Researcher: The target is a capsular polysaccharide synthesis protein from Sutterella wadsworthensis: MKSALLGKRAICRTRLYFKKASTKNGYSIAVLSDLIRFGLLYNYGGIWCDATIFISGNPYYFIENDRIFFERSNQVKFKERLKYAMVSDYFRWGKDVRVNWLNSIIKVPKHDVLMHLLWDILNEYWSNENRYEYYYLSQVLFDEIINREKIPNYSYLSVSDTDPHALQFAIAKNAQVSVAKKIMKEIPIHKLTYKFPSQKSAQENNLLNKFIRTNGTLQEV

The starting design is an 89-residue minibinder: NDFDLDADFSDPESILRAFRELAENSGDPSDAEIWESFAEVFAEPIDEDDDDDAIDALARALQYFIDNFDDLSDDIKELLKAFLKGIDQ

This is the structural model for those sequences.
Amino acid sequence: MKSALLGKRAICRTRLYFKKASTKNGYSIAVLSDLIRFGLLYNYGGIWCDATIFISGNPYYFIENDRIFFERSNQVKFKERLKYAMVSDYFRWGKDVRVNWLNSIIKVPKHDVLMHLLWDILNEYWSNENRYEYYYLSQVLFDEIINREKIPNYSYLSVSDTDPHALQFAIAKNAQVSVAKKIMKEIPIHKLTYKFPSQKSAQENNLLNKFIRTNGTLQEV
Amino acid sequence: NDFDLDADFSDPESILRAFRELAENSGDPSDAEIWESFAEVFAEPIDEDDDDDAIDALARALQYFIDNFDDLSDDIKELLKAFLKGIDQ
């Protein structure tokens, strides 16, 4: 009965927010995704994957760990930091960087305290605001809660958020199949979004075409 | 510090040559490694169909490293500022 009550409150807060967003700014689906993500993870636990997540192998660290976040790692070397910084403004390192969390893939146990805090704060914020001026609000909240306020006795496996992007880079550069196979052997989880400046670029990309033709296996039958 | 390295900042190949020259001329091995990293990364952009996008991505990365990466020496930061000024003209 407690989970039904929490579900009813979550639906009620989400409905209020959805009405406000739908009538003003057209960002309702993206913000609703954040609310659903954190509400489901709090109430049920488990693994959240955005639709852009491709799994190429056994995600061994998901089996062995109850709580996993993909976040910016200070172990990434300068050359790789430069490589990612040239690809996307998302990838930055430094004391003043607040966007350090990939929310496309999350594992938590049922009733996780961080999911509860994010869910409650976002519901309250969006119930009282109709502006969408800060796309990365949930990431800033994550940084504030995890790195600044800190939750007592809260541990998790931290995986570098550069790892899920390595296959995308290889595909975008039309790398050799052997390079992509090595990436998929070493990294089991990938965020795959691509933009090509032209249809011709996409059509001439041999790795992309093989990836699609083989349904992500890069194996010919 | 040497802004007049004969670089055409609208030409990716000219920028790449400037990075390679800085790497070869750097007396400090750690500074040379930084310049080699710039050369290697800039030589292999993600999408080679649009050179302006690669130069724009470089400019945004340069500004970020100047502002936020404390491990870069002051000499490197001054040279990065010179590249950024050349790109922005």
């Amino acid at each position: 009965m407690k989970s039904a009550l929490l579900g009813k409150r979550a639906i009620c807060r989400t409905r209020l927010y959805f009405k406000k967003a739908s009538t003003k700014n057209g960002y309702s689906i993206a913000v609703l995704s954040d609310l659903i993500r954190f509400g489901l993870l709090y109430n049920y636990g488990g693994i959240w994957c955005d639709a852009t997540i491709f799994i190429s192998g056994n995600p061994y660290y998901f089996i062995e760990n109850d709580r996993i976040f993909f976040e910016r790692s200070n172990q990434v070397k300068f050359k790789e930091r430069l490589k990612y910084a040239m690809v996307s403004d998302y990838f930055r390192w430094g004391k003043d960087v607040r966007v350090n969390w990939l929310n496309s893939i999350i594992k938590v146990p049922k009733h996780d305290v961080l999911m509860h805090l994010l869910w409650d704060i976002l519901n309250e914020y969006w119930s009282n605001e109709n502006r969408y001026e800060y796309y990365y609000l949930s990431q800033v909240l994550f940084d504030e809660i995890i790195n600044r306020e800190k939750i007592p006795n809260y541990s998790y496996l931290s995986v570098s958020d550069t790892d899920p992007h390595a296959l995308q880079f290889a595909i975008a550069k039309n790398a050799q199949v052997s390079v992509a196979k090595k990436i998929m052997k070493e990294i089991p989880i990938h965020k795959l979004t691509y933009k090509f400046p032209s249809q011709k670029s996409a059509q001439e990309n041999n790795l992309l075409n093989k990836f699609i033709r083989t349904n992500g296996t890069l194996q010919e039958v | 510090n040497d802004f007049d390295l004969d670089a055409d900042f609208s030409d990716p190949e000219s920028i790449l040559r400037a990075f390679r020259e800085l790497a070869e001329n750097s007396g400090d091995p750690s500074d040379a490694e930084i310049w080699e990293s710039f050369a290697e990364v800039f030589a292999e952009p993600i999408d080679e169909d649009d050179d302006d996008d690669a130069i724009d991505a470089l400019a945004r990365a340069l500004q970020y490293f100047i502002d936020n990466f404390d491990d870069l020496s002051d000499d490197i930061k001054e040279l990065l500022k010179a590249f950024l000024k050349g790109i922005d003209q």

Where do they meet?

Modeller: The binder's second and third helices cover a target helix bearing Phe78, Lys79, Leu82 and Met86, and reach the target's Asp89, Arg92, Trp93 and Pro197. Residues numbered 78 or higher are the target's unless stated otherwise, and lower ones are the binder's. Every structure and outcome here comes from computation, with no experimental measurement.

Researcher: How does E48A/D49Y/F69Y affect affinity? Glu48, in helix 2, has no lasting contact. In the loops, Asp49 grazes the target's Ser198 and Ser201, and Phe69 rests on Phe78 and Arg81.

Modeller: Predicted affinity falls sharply. The variant has no reliable placement on the target, so there are no contacts to explain why.

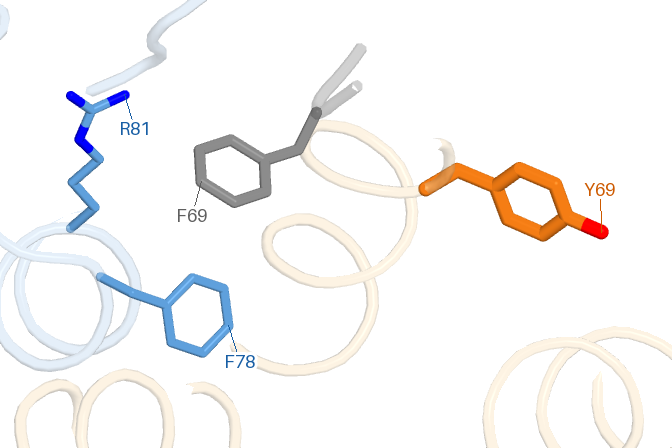
F69Y beside target Phe78 and Arg81, overlaid on the earlier pose, with the old side chain gray, the new one orange and target residues blue. In every panel, a dashed line is a polar contact in that particular model; only those that persist from model to model count as bonds in the text.

Researcher: Does L58E/R60Q/F69S disrupt association? In helix 3, Leu58 touches the target's Met86 and Arg60 pairs with Asp89. Phe69 is as before.

Modeller: Yes, predicted association is badly disrupted, leaving no dependable pose. Giving up two hydrophobic side chains and a salt bridge at once is a plausible cause.

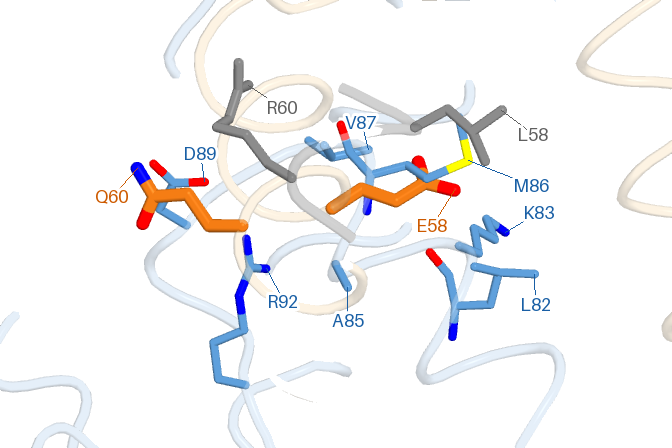
L58E/R60Q overlaid on the earlier pose, near target Met86 and Asp89.

Researcher: Does P45I/D49Y help or hurt? Pro45, in helix 2, only brushes the target's Lys173, and Asp49 skims the two serines.

Modeller: It is predicted to help, making this the best design so far. Ile45 settles on Met86, while Tyr49 grazes Val87. Glu44 gains a salt bridge to Lys83 and Glu48 reaches Lys173, though Phe42 and Leu58 leave Met86. Isoleucine probably suits the greasy methionine and restores a backbone NH to the helix, but neither mutation is isolated.

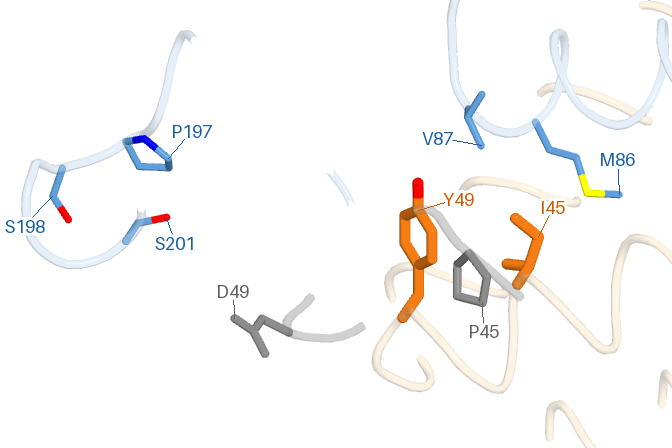
P45I/D49Y with target Met86, Val87, Pro197, Ser198 and Ser201.

Researcher: Building on that, what does S37W/R60Y do to affinity? Ser37, in helix 2, lies against Phe78 and Lys79. Arg60 pairs with Asp89 and hydrogen-bonds to the Met86 backbone.

Modeller: Predicted affinity drops steeply, and no trustworthy pose emerges. Tryptophan may be too large for that spot, and tyrosine cannot replace arginine's positive charge.

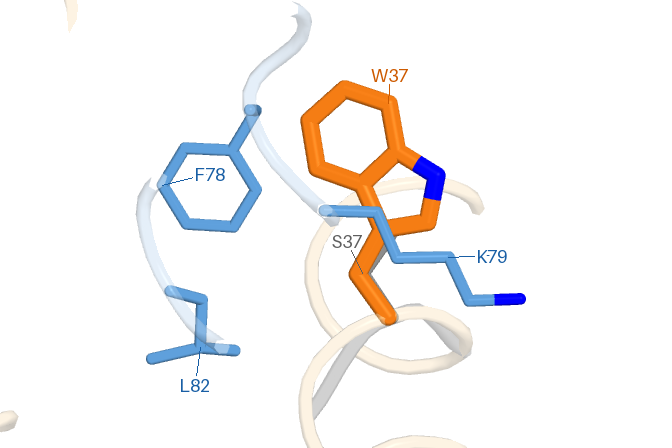
S37W overlaid on the earlier pose, with target Phe78, Lys79 and Leu82.

Researcher: Does S30E/F69Y disrupt association? Ser30, in helix 2, makes no steady contact, and Phe69 now touches only Phe78.

Modeller: No, predicted association is promoted, and this becomes the best design so far. Tyr69 lies against both Phe78 and Arg81 and hydrogen-bonds to the arginine. Tyr64 and Phe65 pick up Ala85, and Phe42 regains Met86. Glu30 stays off the target, so tyrosine's added hydroxyl is the likelier contributor, though F69Y also appeared in the first variant, which fared poorly.

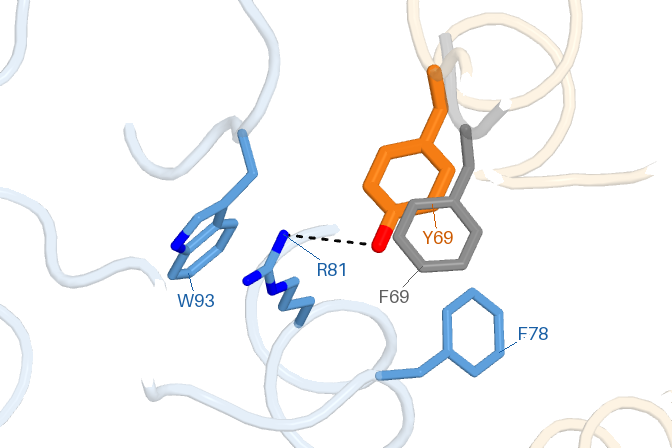
F69Y with target Phe78, Arg81 and Trp93.

Researcher: Would E40L/F65Y help or hurt? Glu40, in helix 2, forms a salt bridge with Lys79. Phe65, in helix 3, sits on Phe78, Leu82 and Ala85.

Modeller: It hurts considerably in the prediction. Leu40 still touches Lys79 but cannot pair with its charge. Tyr65 keeps Phe78 and Leu82, while both it and Tyr64 lose Ala85. A hydroxyl may be unwelcome in this nonpolar patch, or the missing salt bridge may be responsible.

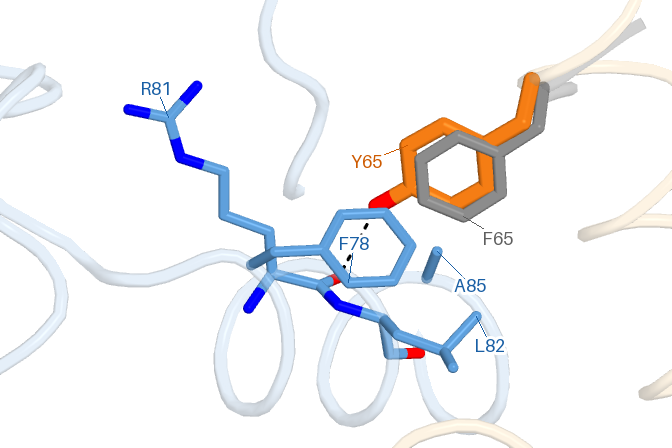
F65Y with target Phe78, Arg81, Leu82 and Ala85.

Researcher: What is the effect of E30D/E44Q/A57S on affinity? Glu30 is off the target, Glu44 in helix 2 pairs with Lys83, and Ala57 in helix 3 touches Met86.

Modeller: Predicted affinity decreases. Asp30 makes no contact, and Gln44 only skims Lys83. Ser57 stays on Met86 and adds a hydrogen bond to its backbone, which perhaps fails to repay the lost charge pair.

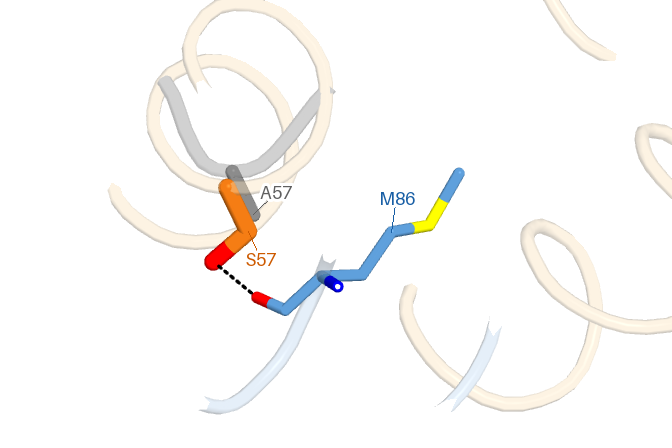
A57S beside target Met86.

Researcher: Is association disrupted by F38W/A61P/Y69F? Phe38, in helix 2, contacts Phe78 and Leu82. Ala61, in helix 3, contacts Ala85 and Met86, and Tyr69 has its hydrogen bond to Arg81.

Modeller: Yes, the model has it weakened. Trp38 trades Phe78 for Met86, and Phe69 keeps its packing without the hydrogen bond. Pro61 retains alanine's contacts but may strain the helix. Any of the three could contribute.

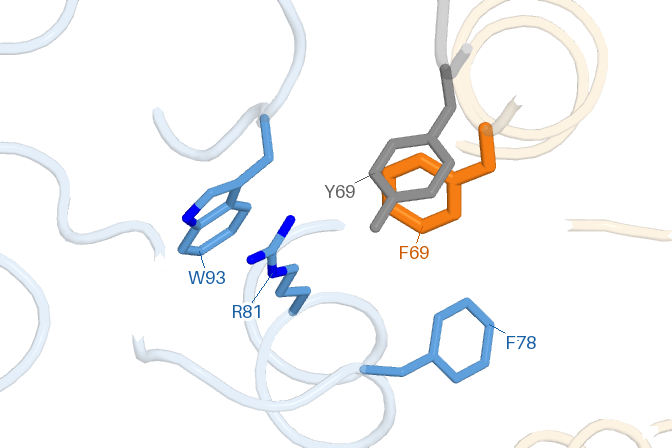
Y69F with target Phe78, Arg81 and Trp93.

Researcher: Does S37D/E48A/D53S help or hurt? Ser37 lies on Phe78 and Lys79, Glu48 leans on Lys173, and Asp53 in helix 3 has no regular partner.

Modeller: It helps, by prediction, and is now the best design so far. Asp37 keeps serine's contacts and puts negative charge near Lys79. Ala48 fits against Ala172 and Lys173, and Ser53 brushes Pro197. Glu44 and Ile45 gain Phe169, and Glu44 now pairs with Lys173. The small alanine may let helix 2 approach this second target helix, though the credit cannot be divided. All three mutations of the first variant are now present, so their effect apparently depends on the surrounding sequence.

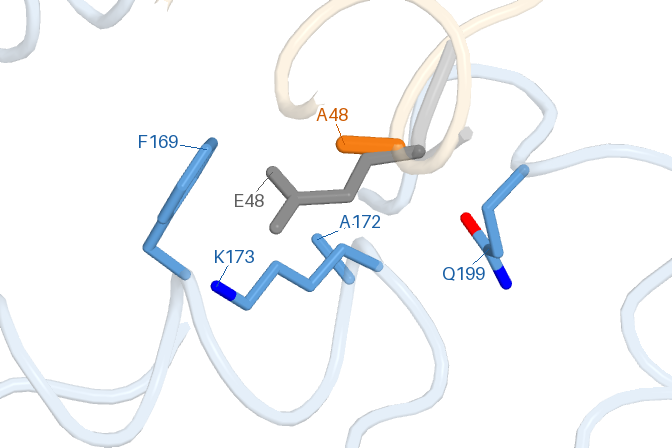
E48A with target Phe169, Ala172 and Lys173, the old binder overlaid on the new pose.

Researcher: How does affinity respond to E44W/F65W? Glu44 has those contacts with Phe169 and Lys173, and Phe65 covers Phe78, Leu82 and Ala85.

Modeller: Computed affinity decreases greatly. Trp44 touches Lys83, Phe169 and Lys173 but forms no salt bridge, and Trp65 exchanges Ala85 for Arg81. Phe38 loses Phe78, and Ile45 loses Phe169. The bulky rings may push their neighbours off the target.

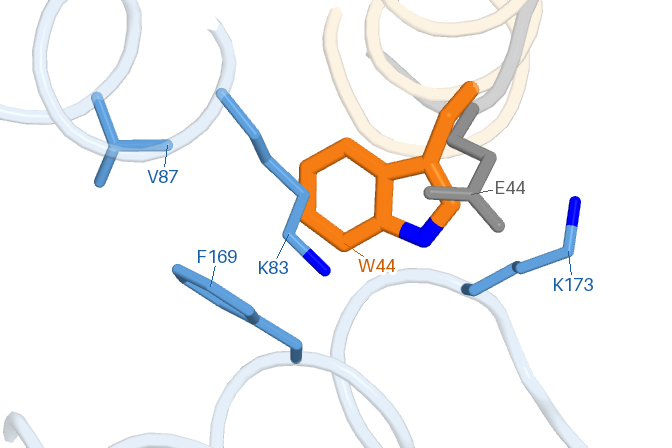
E44W with target Lys83, Val87, Phe169 and Lys173.

Researcher: Does V41W/A48L disrupt association? Val41, in helix 2, nestles among Lys79, Leu82, Lys83 and Met86, and Ala48 meets Ala172 and Lys173.

Modeller: Yes, severely in the prediction, with no credible pose remaining. Both mutations enlarge side chains already close against the target, so crowding is a likely reason.

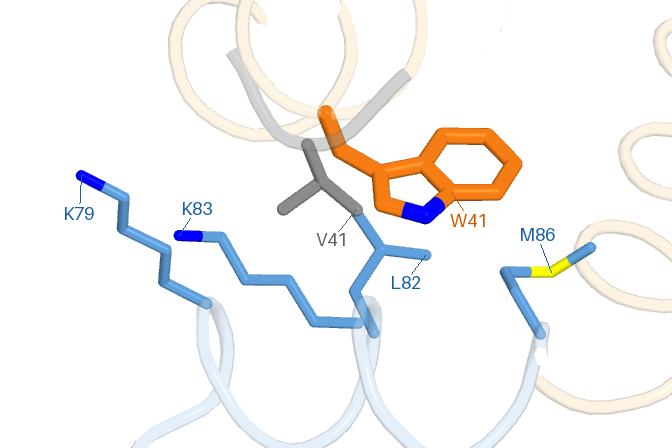
V41W with target Lys79, Leu82, Lys83 and Met86.

Researcher: Does D6G/D50E help or hurt? Both sit in loops, Asp6 without a stable contact and Asp50 against Ser198.

Modeller: Neither, as predicted, so the best design so far stands. Gly6 remains off the target. Glu50 adds a backbone-to-backbone hydrogen bond with Ser198 and reaches Lys200, while Asp47 loses Lys173. These changes at the rim may simply cancel.

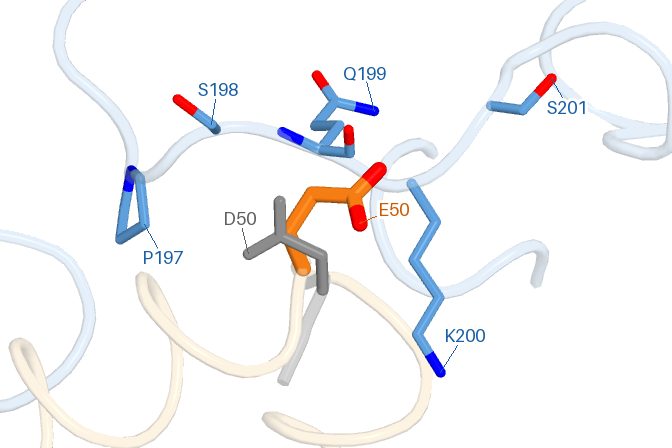
D50E beside the target loop from Pro197 to Ser201.

Researcher: What happens to affinity with Y49G/A82I? Tyr49 now rests on Pro197. The binder's own Ala82, in helix 4, has no steady target contact.

Modeller: Predicted affinity is much lower, and the binder shifts. Gly49 hardly reaches Pro197, and the binder's Ile82 touches nothing on the target. Despite some new contacts, Phe38 loses Phe78, Val41 loses Lys79 and Glu44 loses Phe169. The ring on proline may have steadied the pose, though the isoleucine could act through the binder's fold.

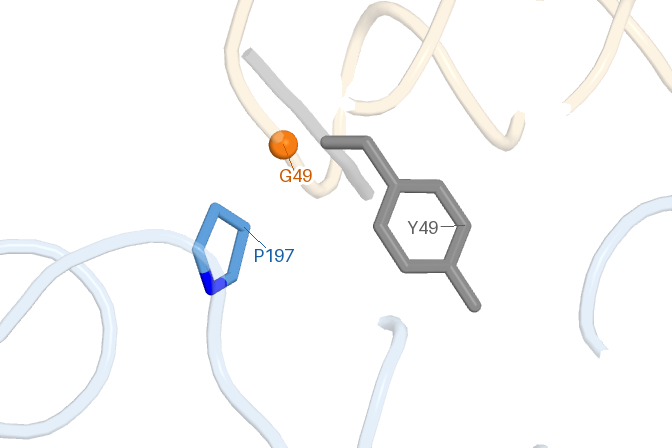
Y49G beside target Pro197, the old binder overlaid on the new pose.

Researcher: Would A48E/Y49D disrupt association? It restores the starting residues where Ala48 meets Ala172 and Lys173 and Tyr49 meets Pro197.

Modeller: Yes, modelled association suffers heavily. Glu48 forms a salt bridge with Lys173, but the Ala172 and Pro197 contacts go, and Asp49 merely grazes Lys173. Glu44 loses Phe169 and Lys173, and Val41 loses Met86. Close packing here seems worth more than the new charge pair.

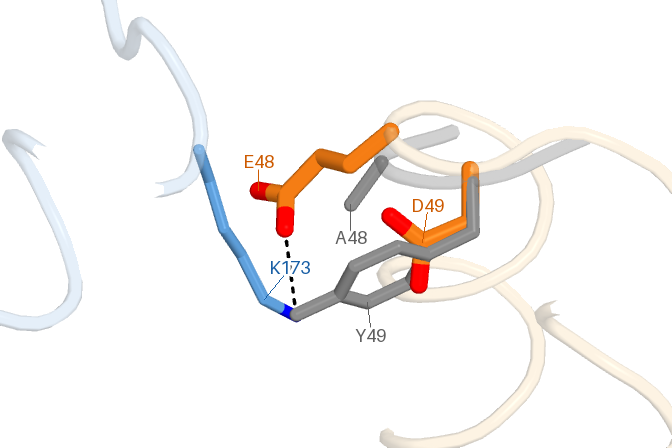
A48E/Y49D beside target Lys173, the old binder overlaid on the new pose.

Researcher: At the same two positions, with the same initial contacts, does A48D/Y49V help or hurt?

Modeller: It is predicted to hurt a great deal. Asp48 keeps only Lys173, Val49 has no lasting contact, and Glu44 and Ile45 both leave Phe169. Valine is presumably too short to reach Pro197, and aspartate may fit poorly against Ala172.

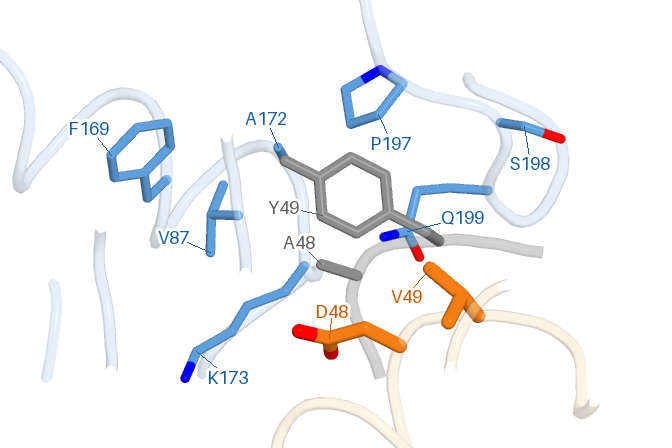
A48D/Y49V with target Phe169, Ala172, Lys173 and Pro197.

Researcher: How does I46Y/Y64A affect affinity? Ile46, in helix 2, hydrogen-bonds through its backbone to Lys200. Tyr64, in helix 3, lies on Arg92 and Trp93 and hydrogen-bonds to the Trp93 backbone.

Modeller: There is no discernible predicted effect, and the variant is not kept. Tyr46 preserves the backbone bond, which needs no particular side chain. Ala64 keeps only Arg92, and Glu44 loses Phe169 and Lys173. Arg60 gains Ser88 and a bond to the Met86 backbone, and Phe65 gains Arg81, which may compensate.

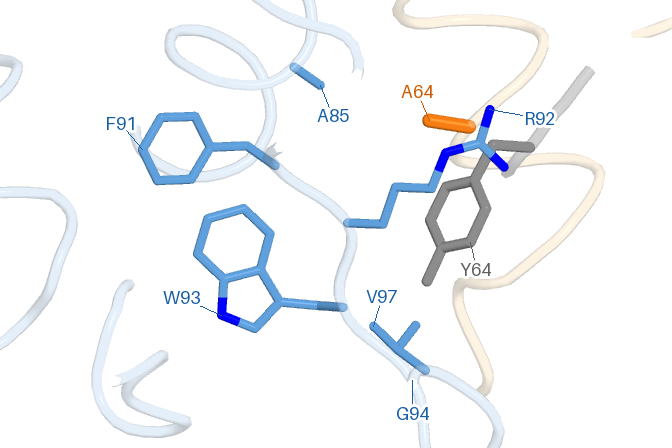
Y64A with target Ala85, Arg92 and Trp93.

Researcher: Which design is best overall?

Modeller: The one carrying S30E/S37D/P45I/E48A/D49Y/D53S/F69Y, predicted to bind far better than the start, with a confidently modelled interface: NDFDLDADFSDPESILRAFRELAENSGDPEDAEIWEDFAEVFAEIIDAYDDDSAIDALARALQYFIDNYDDLSDDIKELLKAFLKGIDQ

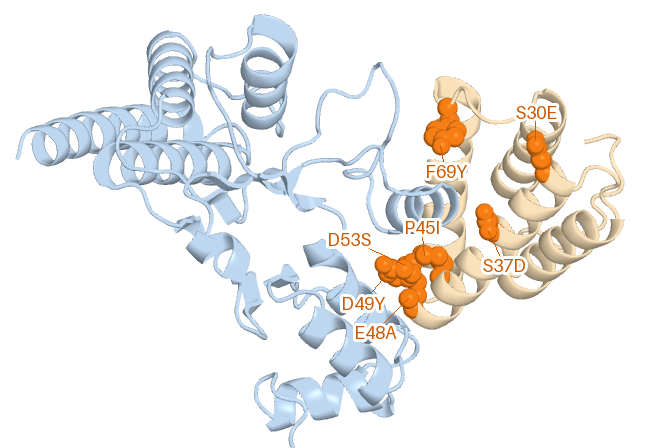
The final complex, with the target pale blue, the binder pale orange and side chains that differ from the start as orange spheres.

Researcher: What does this target want from a binder?

Modeller: The predictions favor a hydrophobic core over the target's Phe78, Leu82, Ala85 and Met86, supplied by the binder's Ile34, Phe38, Val41, Ile45, Leu58, Ala61 and Phe65. Around it they favor complementary charges: Asp37 and Glu40 by Lys79, Glu44 by Lys173, and Arg60 by Asp89. At the edges they prefer a small residue at 48 against Ala172, an aromatic ring at 49 on Pro197, and tyrosine at 69 bonding to Arg81. Positions 6, 46, 50 and 64 appear more tolerant.

They disfavor tryptophan in the close-packed positions, proline within the contact helices, removing the charges at 40, 44 or 60, and giving up packing at 48 and 49 for acidic residues. Since every variant combines mutations, each single-position preference remains an inference.